The target is the effector protein NopP from Hyphomicrobiales.

Target sequence: MYGRIDSSSDFHYTQSASKQMDAETQEFADTFARMHLDRSNGGSSSAARYTLDHEPPVVPIDLETFRREIRKFHGKEITDIANNPQEYSDFVSAKARRTADVAQQYGIRRDSENARYFSYQLGNQCVGLMRTEGGFSMEEEFESKSWRDQFPGHQEITSTVDLQVAHPLVENAGDILLEHQLRRDGERPLLNWRAENPEAKARAAMMGFVEVDDCDMVLDPKQHPDKWTQTSAAEWRRKDKPPLYLRKFEDAETAQCSTSCSYETYEDDFM

Starting minibinder: MSSVKKAALVLIQAIEIVLAEADDMTKEELTDFYYFFVDFYNKIFNLHPYGPEEEEDKKIAERLLEELRERVGL

Predicted complex (target, then binder):
Amino acid sequence: MYGRIDSSSDFHYTQSASKQMDAETQEFADTFARMHLDRSNGGSSSAARYTLDHEPPVVPIDLETFRREIRKFHGKEITDIANNPQEYSDFVSAKARRTADVAQQYGIRRDSENARYFSYQLGNQCVGLMRTEGGFSMEEEFESKSWRDQFPGHQEITSTVDLQVAHPLVENAGDILLEHQLRRDGERPLLNWRAENPEAKARAAMMGFVEVDDCDMVLDPKQHPDKWTQTSAAEWRRKDKPPLYLRKFEDAETAQCSTSCSYETYEDDFM
Amino acid sequence: MSSVKKAALVLIQAIEIVLAEADDMTKEELTDFYYFFVDFYNKIFNLHPYGPEEEEDKKIAERLLEELRERVGL
């Protein structure tokens, strides 16, 4: 009779409930993968194609893939969303309009030889794209010197984000793509964003970028502890990010080509 | 991170996948996904205790489910 009411009973019950929720989450993911596969089962049979993963499904892609994918971000699917706020929300249609405009105006620009491209993938679709350039010296490139007071102890931009688009029905794709770049840049990232219009500046400002020169904005994640945190391994992460992502499991043939490039770059850069 | 928060964020990603692929689905398929997601939403937020850390996740899931509901015509 002694100890039936003690905290060890409550602790065991709490652990049991948490363990049950984790099992239900895995069962949900497995069932979702099966439903998704059954929808697509016209002649291809495979095991479940999704796993739960601790890393967002952001992969590097080549220029040819980027050019193919960016066209979709101003294609009929996206413009139909933009033009139908009654079927979609005003918020979603406004995002679609912005996505299409950015993709059309900037997506087919001449790329530098040093450009890098990244895809945020959900299911069978690229739902976010980012194009980046290398870094530069702020002393050499910025005419204004306001960055000296705004970012003390910094001399170098580590990467420039010069294009980012996201599917209008997907949340947080921009922040997930930025997280990927912050982690690639290492312990002390400083990102530049080239915002050529007021809407781009407003979006960048909401993400924590601060204007330092005409069309140039800068993000230091240390200045935004409500949004960005460093792990004990000095890796930058979104604060309160999910511990688990649904990630499409690659076929062996696809994994050989993509995983070799992605795996080596991703692990070596962040381990 | 709590198990409730993990579950909520997995649900959110699954809804986002379906919404991103919705033009390639029939209304019957979308309806099946909608009720499957609503069932898990209830398991997360109506059958298990959760705290203030999960409130924003709950709002996001509700908004995405409402968008999917409107898409299927319910």

Every structure and outcome described here was computed, not measured.

Round 1 made the binder swaps L9→F and R63→N. L9, in helix 1, lay against target P242, and R63, in helix 3, formed a salt bridge with target E171. The calculation favored the pair, which became the working design. F9 reached target L244 and Y245 as well as P242, while N63 had no steady partner. The broader ring probably covered this nonpolar patch well enough to outweigh the lost bridge.

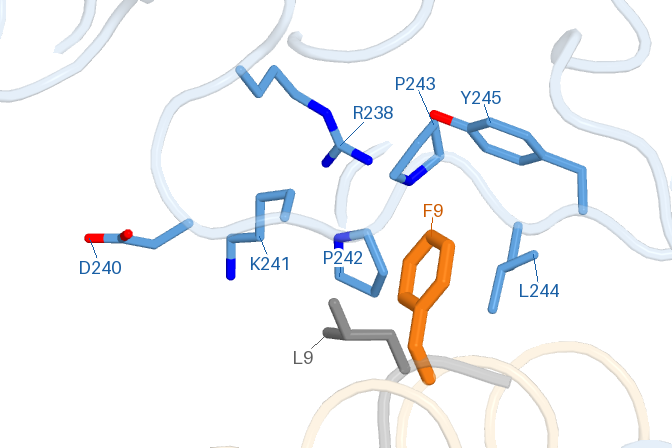
L9→F beside target P242, L244 and Y245, with the old side chain gray, the new one orange and the target blue. Each close-up shows one of several predicted models, with close polar atoms joined by dashes; the text goes by what most predictions agree on, which may be fewer bonds.

Round 2 tried A14→M and I44→F. Binder A14 faced target F28 and F32, and I44, in helix 2, grazed target M21. This variant was strongly disfavored. Both larger residues found more partners, but binder V10 and L11 lost target F28, suggesting that the bulk crowded a snug core.

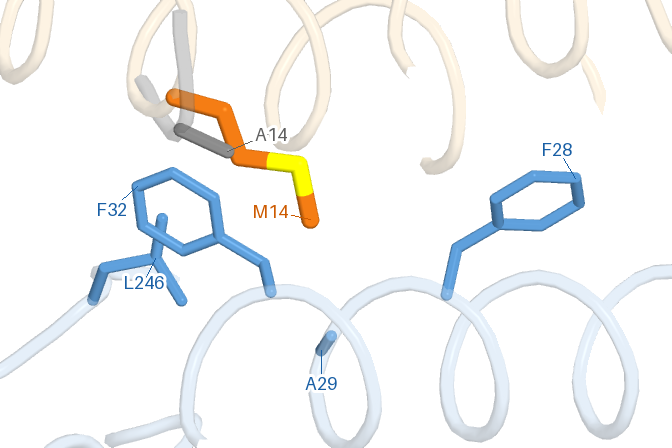
A14→M with target F28, A29, F32 and L246.

Round 3 combined M1→I and F37→Y. The binder's terminal M1 rested on target D240, K241 and P242, and F37, in helix 2, on target F28 and F32. The calculation favored the swaps, and both joined the working design. Each new residue kept the same partners, and binder I44 settled against target M21, but the contacts do not clearly explain the gain.

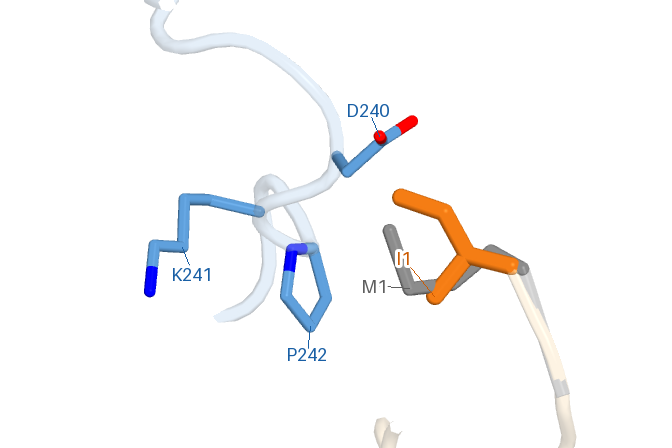
M1→I with target D240, K241 and P242.

Round 4 introduced Q13→N and E67→D. Binder Q13 hydrogen-bonded to the backbone of target L244 and L246 and leaned on Y245, while E67 brushed target Y88. The result was heavily disfavored. N13 retained only the L246 bond, and D67 had no lasting contact. Asparagine was probably too short to bridge the same stretch of backbone.

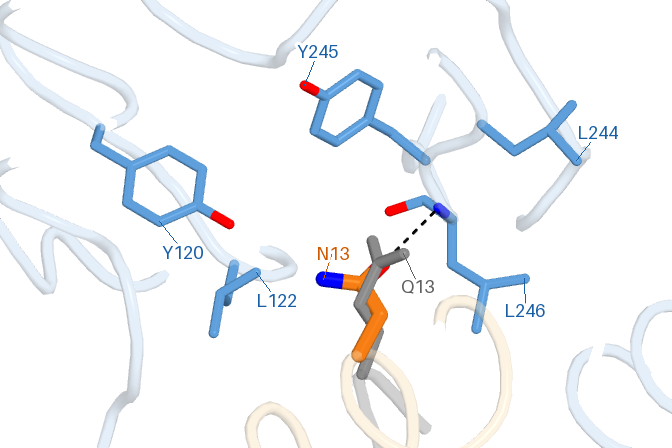
Q13→N with target L244, Y245 and L246.

In round 5 the swaps were F9→R and I17→L. Binder F9 covered target P242, L244 and Y245, and I17 sat among target F32, Y50, L122 and L246. The calculation strongly disfavored them and could not place the binder reliably. A charge on the nonpolar patch, or different branching in the pocket, may have been responsible.

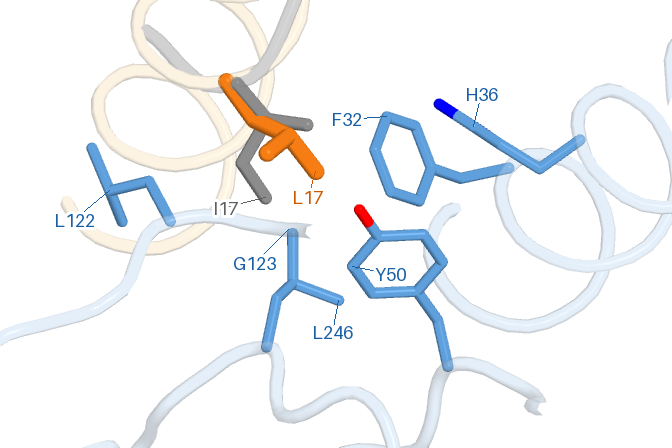
I17→L laid onto the earlier design's pose, near target F32, Y50, L122 and L246.

Round 6 paired S3→H with M25→E. Binder S3 hydrogen-bonded to target D22 and the backbone of S18, and M25, in a loop, lay along target R39. The pair was disfavored by a wide margin, and its binding mode was uncertain. Histidine may have been too large for serine's close-fitting bonds.

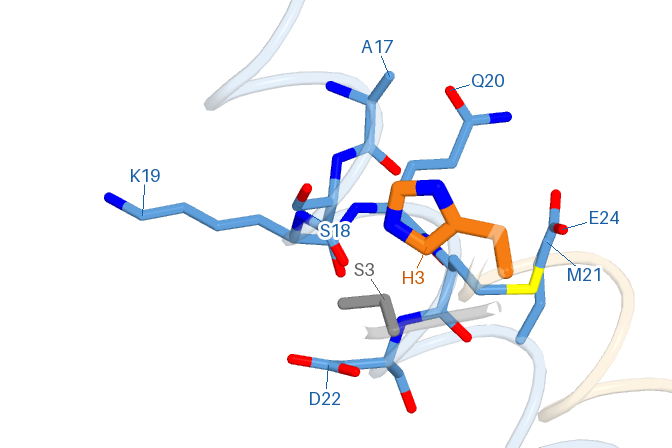
S3→H overlaid on the earlier design's pose, near target S18, M21 and D22.

Round 7 tested Q13→T and F40→H. Binder Q13 held the target backbone at L244 and L246, and F40, in helix 2, contacted target E24, T25 and F28. The calculation came out firmly against this variant. T13 touched L246 without hydrogen bonding, and H40 lost T25. Both side chains plausibly lacked the reach of the originals.

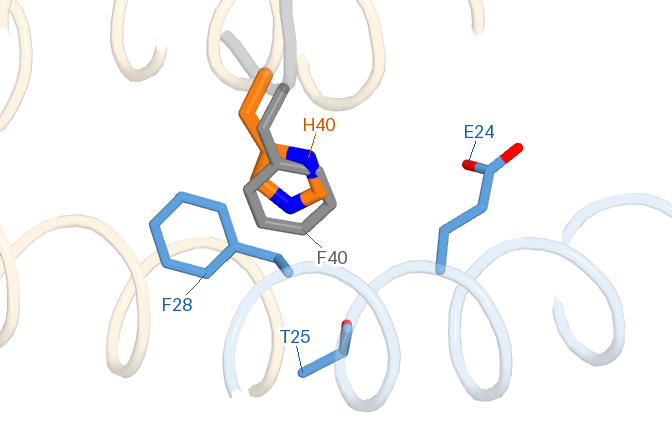
F40→H with target E24, T25 and F28.

Round 8 brought Q13→L and I17→E, replacing the binder's link to the target L244 and L246 backbone and its contact with target F32, Y50 and L122. These swaps were strongly disfavored, leaving no dependable model of the complex. Leucine's side chain cannot hydrogen-bond, and burying glutamate in a nonpolar pocket would probably be costly.

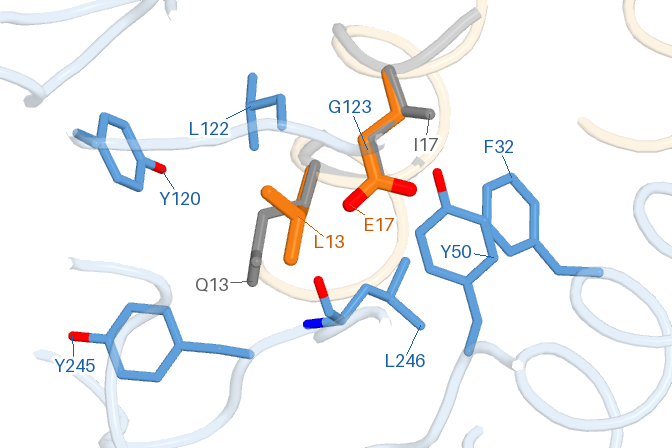
Q13→L and I17→E laid onto the earlier design's pose, near target F32, Y50, L122, Y245 and L246.

Round 9 made K6→Q and I17→N. In helix 1, K6 lay against target L244, and I17 filled the pocket by target F32 and Y50. The calculation disfavored the pair sharply and left the binder's position unresolved. A polar amide likely suited the pocket poorly, though the effect of Q6 could not be separated.

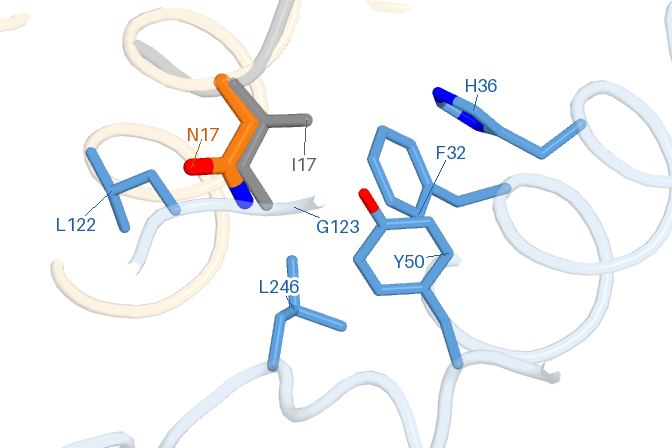
I17→N overlaid on the earlier design's pose, near target F32, Y50, L122 and L246.

Round 10 combined S3→K and K43→F. Binder S3 bonded to target S18 and D22, while K43, in helix 2, only skimmed target M21 and E24. The variant was heavily disfavored, with no trustworthy placement. Lysine could in principle pair with D22, but like histidine it may have been too bulky here.

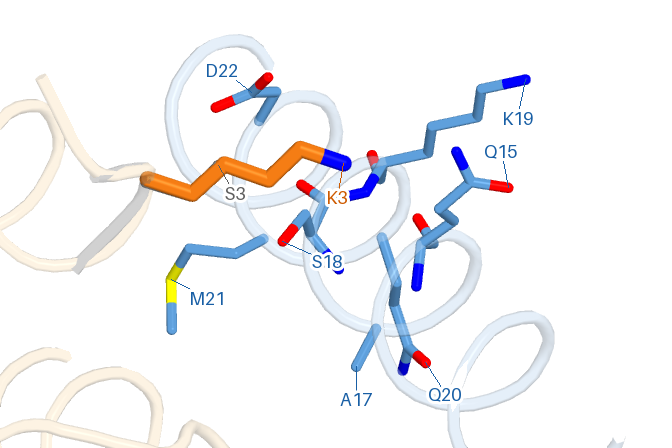
S3→K laid onto the earlier design's pose, near target S18, M21 and D22.

Round 11 tried F9→I and I17→Y. Binder F9 spanned target P242, L244 and Y245, and I17 nestled between target F32, Y50, L122 and L246. The calculation strongly disfavored this combination and gave no reliable arrangement. Tyrosine may have overfilled the pocket, while isoleucine offered the patch less surface than a ring.

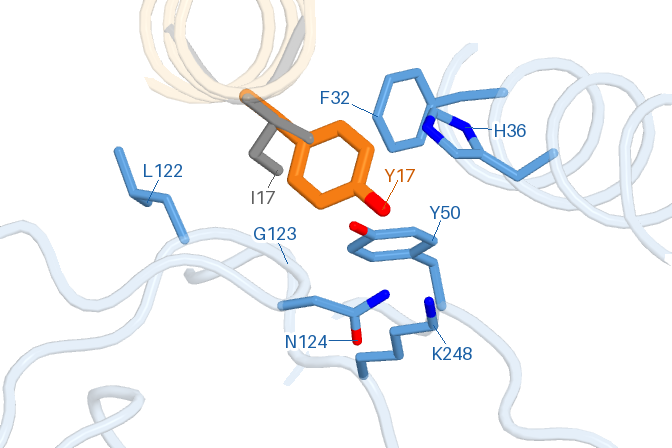
I17→Y overlaid on the earlier design's pose, near target F32, Y50 and L122.

Round 12 introduced F9→K and E67→Q. The binder's F9 ring lay over target P242, L244 and Y245, and E67 lightly met target Y88. The pair was disfavored by a large margin. K9 touched only target P243, Q67 stayed marginal, and binder I1, K6 and I17 each lost contact with part of their sites. Removing the ring seemed to loosen helix 1.

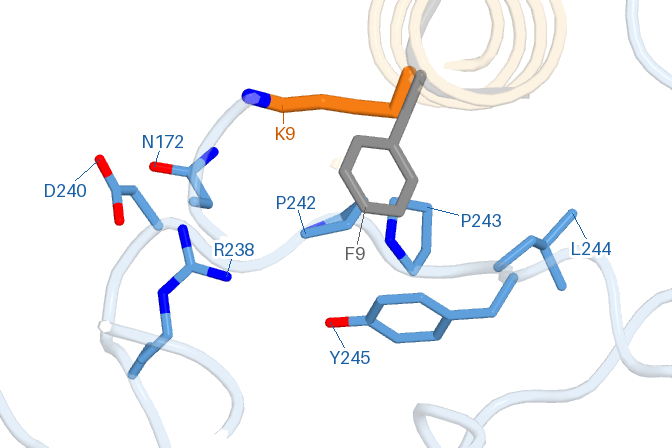
F9→K with target P242, P243, L244 and Y245.

Round 13 replaced two binder rings through F9→I and F40→L. F9 had faced target P242, L244 and Y245, and F40 target E24, T25 and F28. Strongly disfavored by the calculation, this variant could not be positioned with confidence. Both replacements were hydrophobic, so size and flat shape probably mattered at one or both sites.

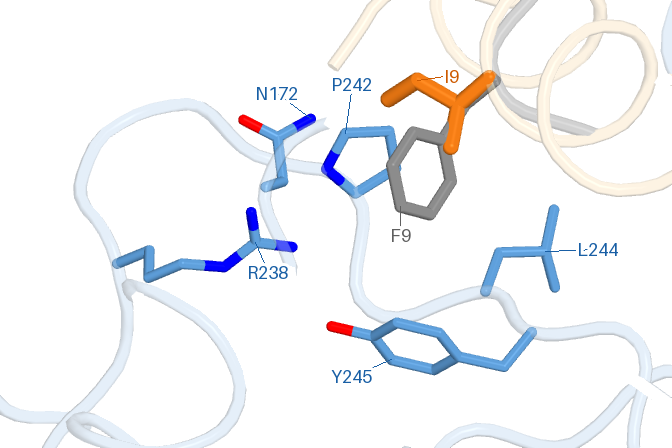
F9→I laid onto the earlier design's pose, near target P242, L244 and Y245.

Round 14 tested V10→W and F33→H. Binder V10 was enclosed by target T25, F28, L52, L244 and L246, and F33, in helix 2, met target F32, M35 and H36. The swaps were heavily disfavored, and the modelled complex was unreliable. Tryptophan likely could not fit valine's space, and histidine made a greasy contact more polar.

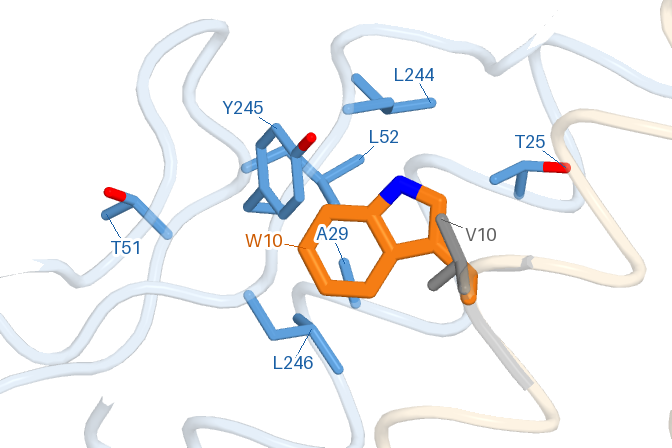
V10→W overlaid on the earlier design's pose, near target T25, L52, L244 and L246.

Round 15 paired L11→I with Q13→N. Binder L11 touched target F28, and Q13 bonded to the target backbone at L244 and L246. The calculation disfavored them strongly. I11 kept F28, but N13 made no hydrogen bonds to the target and merely grazed it. As in round 4, the shorter amide was the likelier cause.

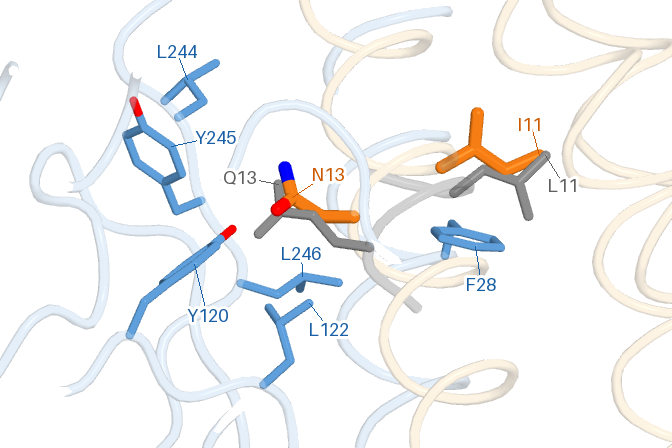
L11→I and Q13→N with target F28, L244, Y245 and L246.

Round 16 made F9→E and F36→L. Binder F9 sat on target P242, L244 and Y245, and F36, in helix 2, on target F28, T31, F32 and M35. This pair was markedly disfavored. L36 kept all its partners, whereas E9 held only P242, which pointed again to the loss of the ring at position 9.

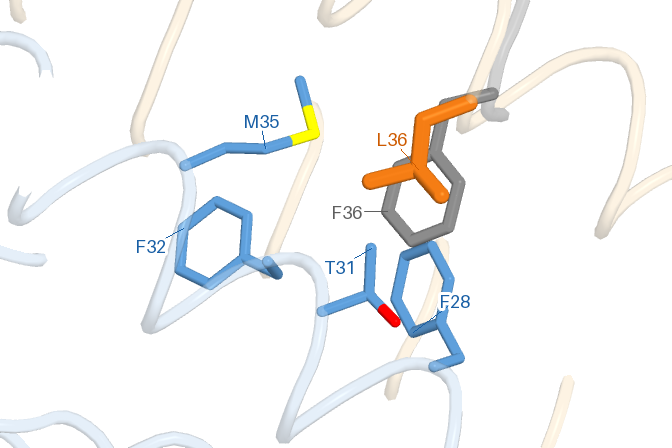
F36→L with target F28, T31, F32 and M35.

Round 17 combined E16→R and F40→Y. Binder E16, in helix 1, contacted target L122 and V170 and hydrogen-bonded to the E171 backbone, while F40 met target E24, T25 and F28. The calculation favored the pair, and both entered the working design. R16 kept L122 and V170 and bonded to the target L169 backbone instead. Y40 stayed on F28 and gained a hydrogen bond to T25. That bond may have helped, as may the removal of a negative charge near E171.

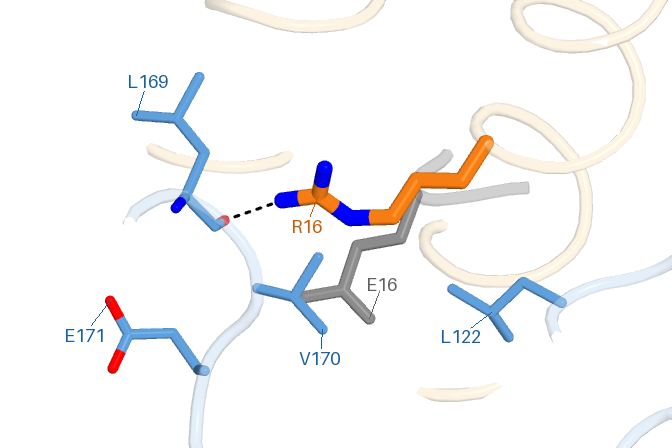
E16→R with target L122, L169, V170 and E171.

The best design carried M1→I, L9→F, E16→R, F37→Y, F40→Y and R63→N. The calculation favored it strongly over the start and modelled its interface with confidence.

Final sequence: ISSVKKAAFVLIQAIRIVLAEADDMTKEELTDFYYFYVDYYNKIFNLHPYGPEEEEDKKIAENLLEELRERVGL

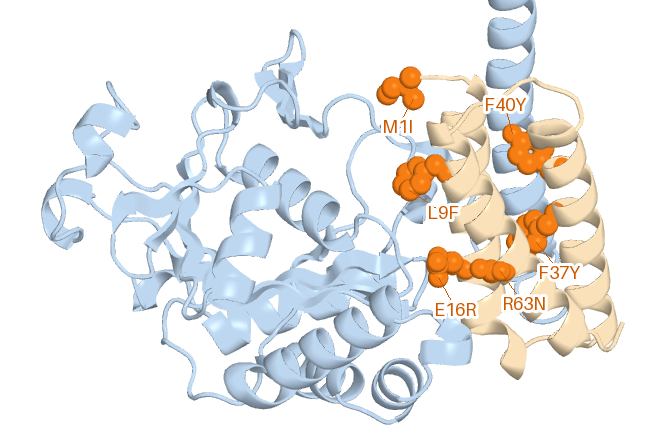
The whole final complex, with the target pale blue, the binder pale orange and side chains that differ from the start as orange spheres.

For this target, the predictions favor a binder whose first helix offers an aromatic ring at position 9 for target P242, L244 and Y245, glutamine at 13 for the L244 and L246 backbone, and isoleucine at 17 for the pocket of F32, Y50, L122 and L246. Small residues suit binder positions 3, 10 and 14. Helix 2 covers the target's F28, F32 and M35 face with aromatics at 33, 36, 37 and 40. Tyrosine at 40 and arginine at 16 supply hydrogen bonds to target T25 and L169.

Because the swaps came in pairs, individual effects remain inferences. The predictions argue against charged or smaller residues at binder position 9, shorter or nonpolar ones at 13, and histidine or leucine at 40. They also disfavor added bulk at 3, 10 and 14, and replacing I17, even with leucine.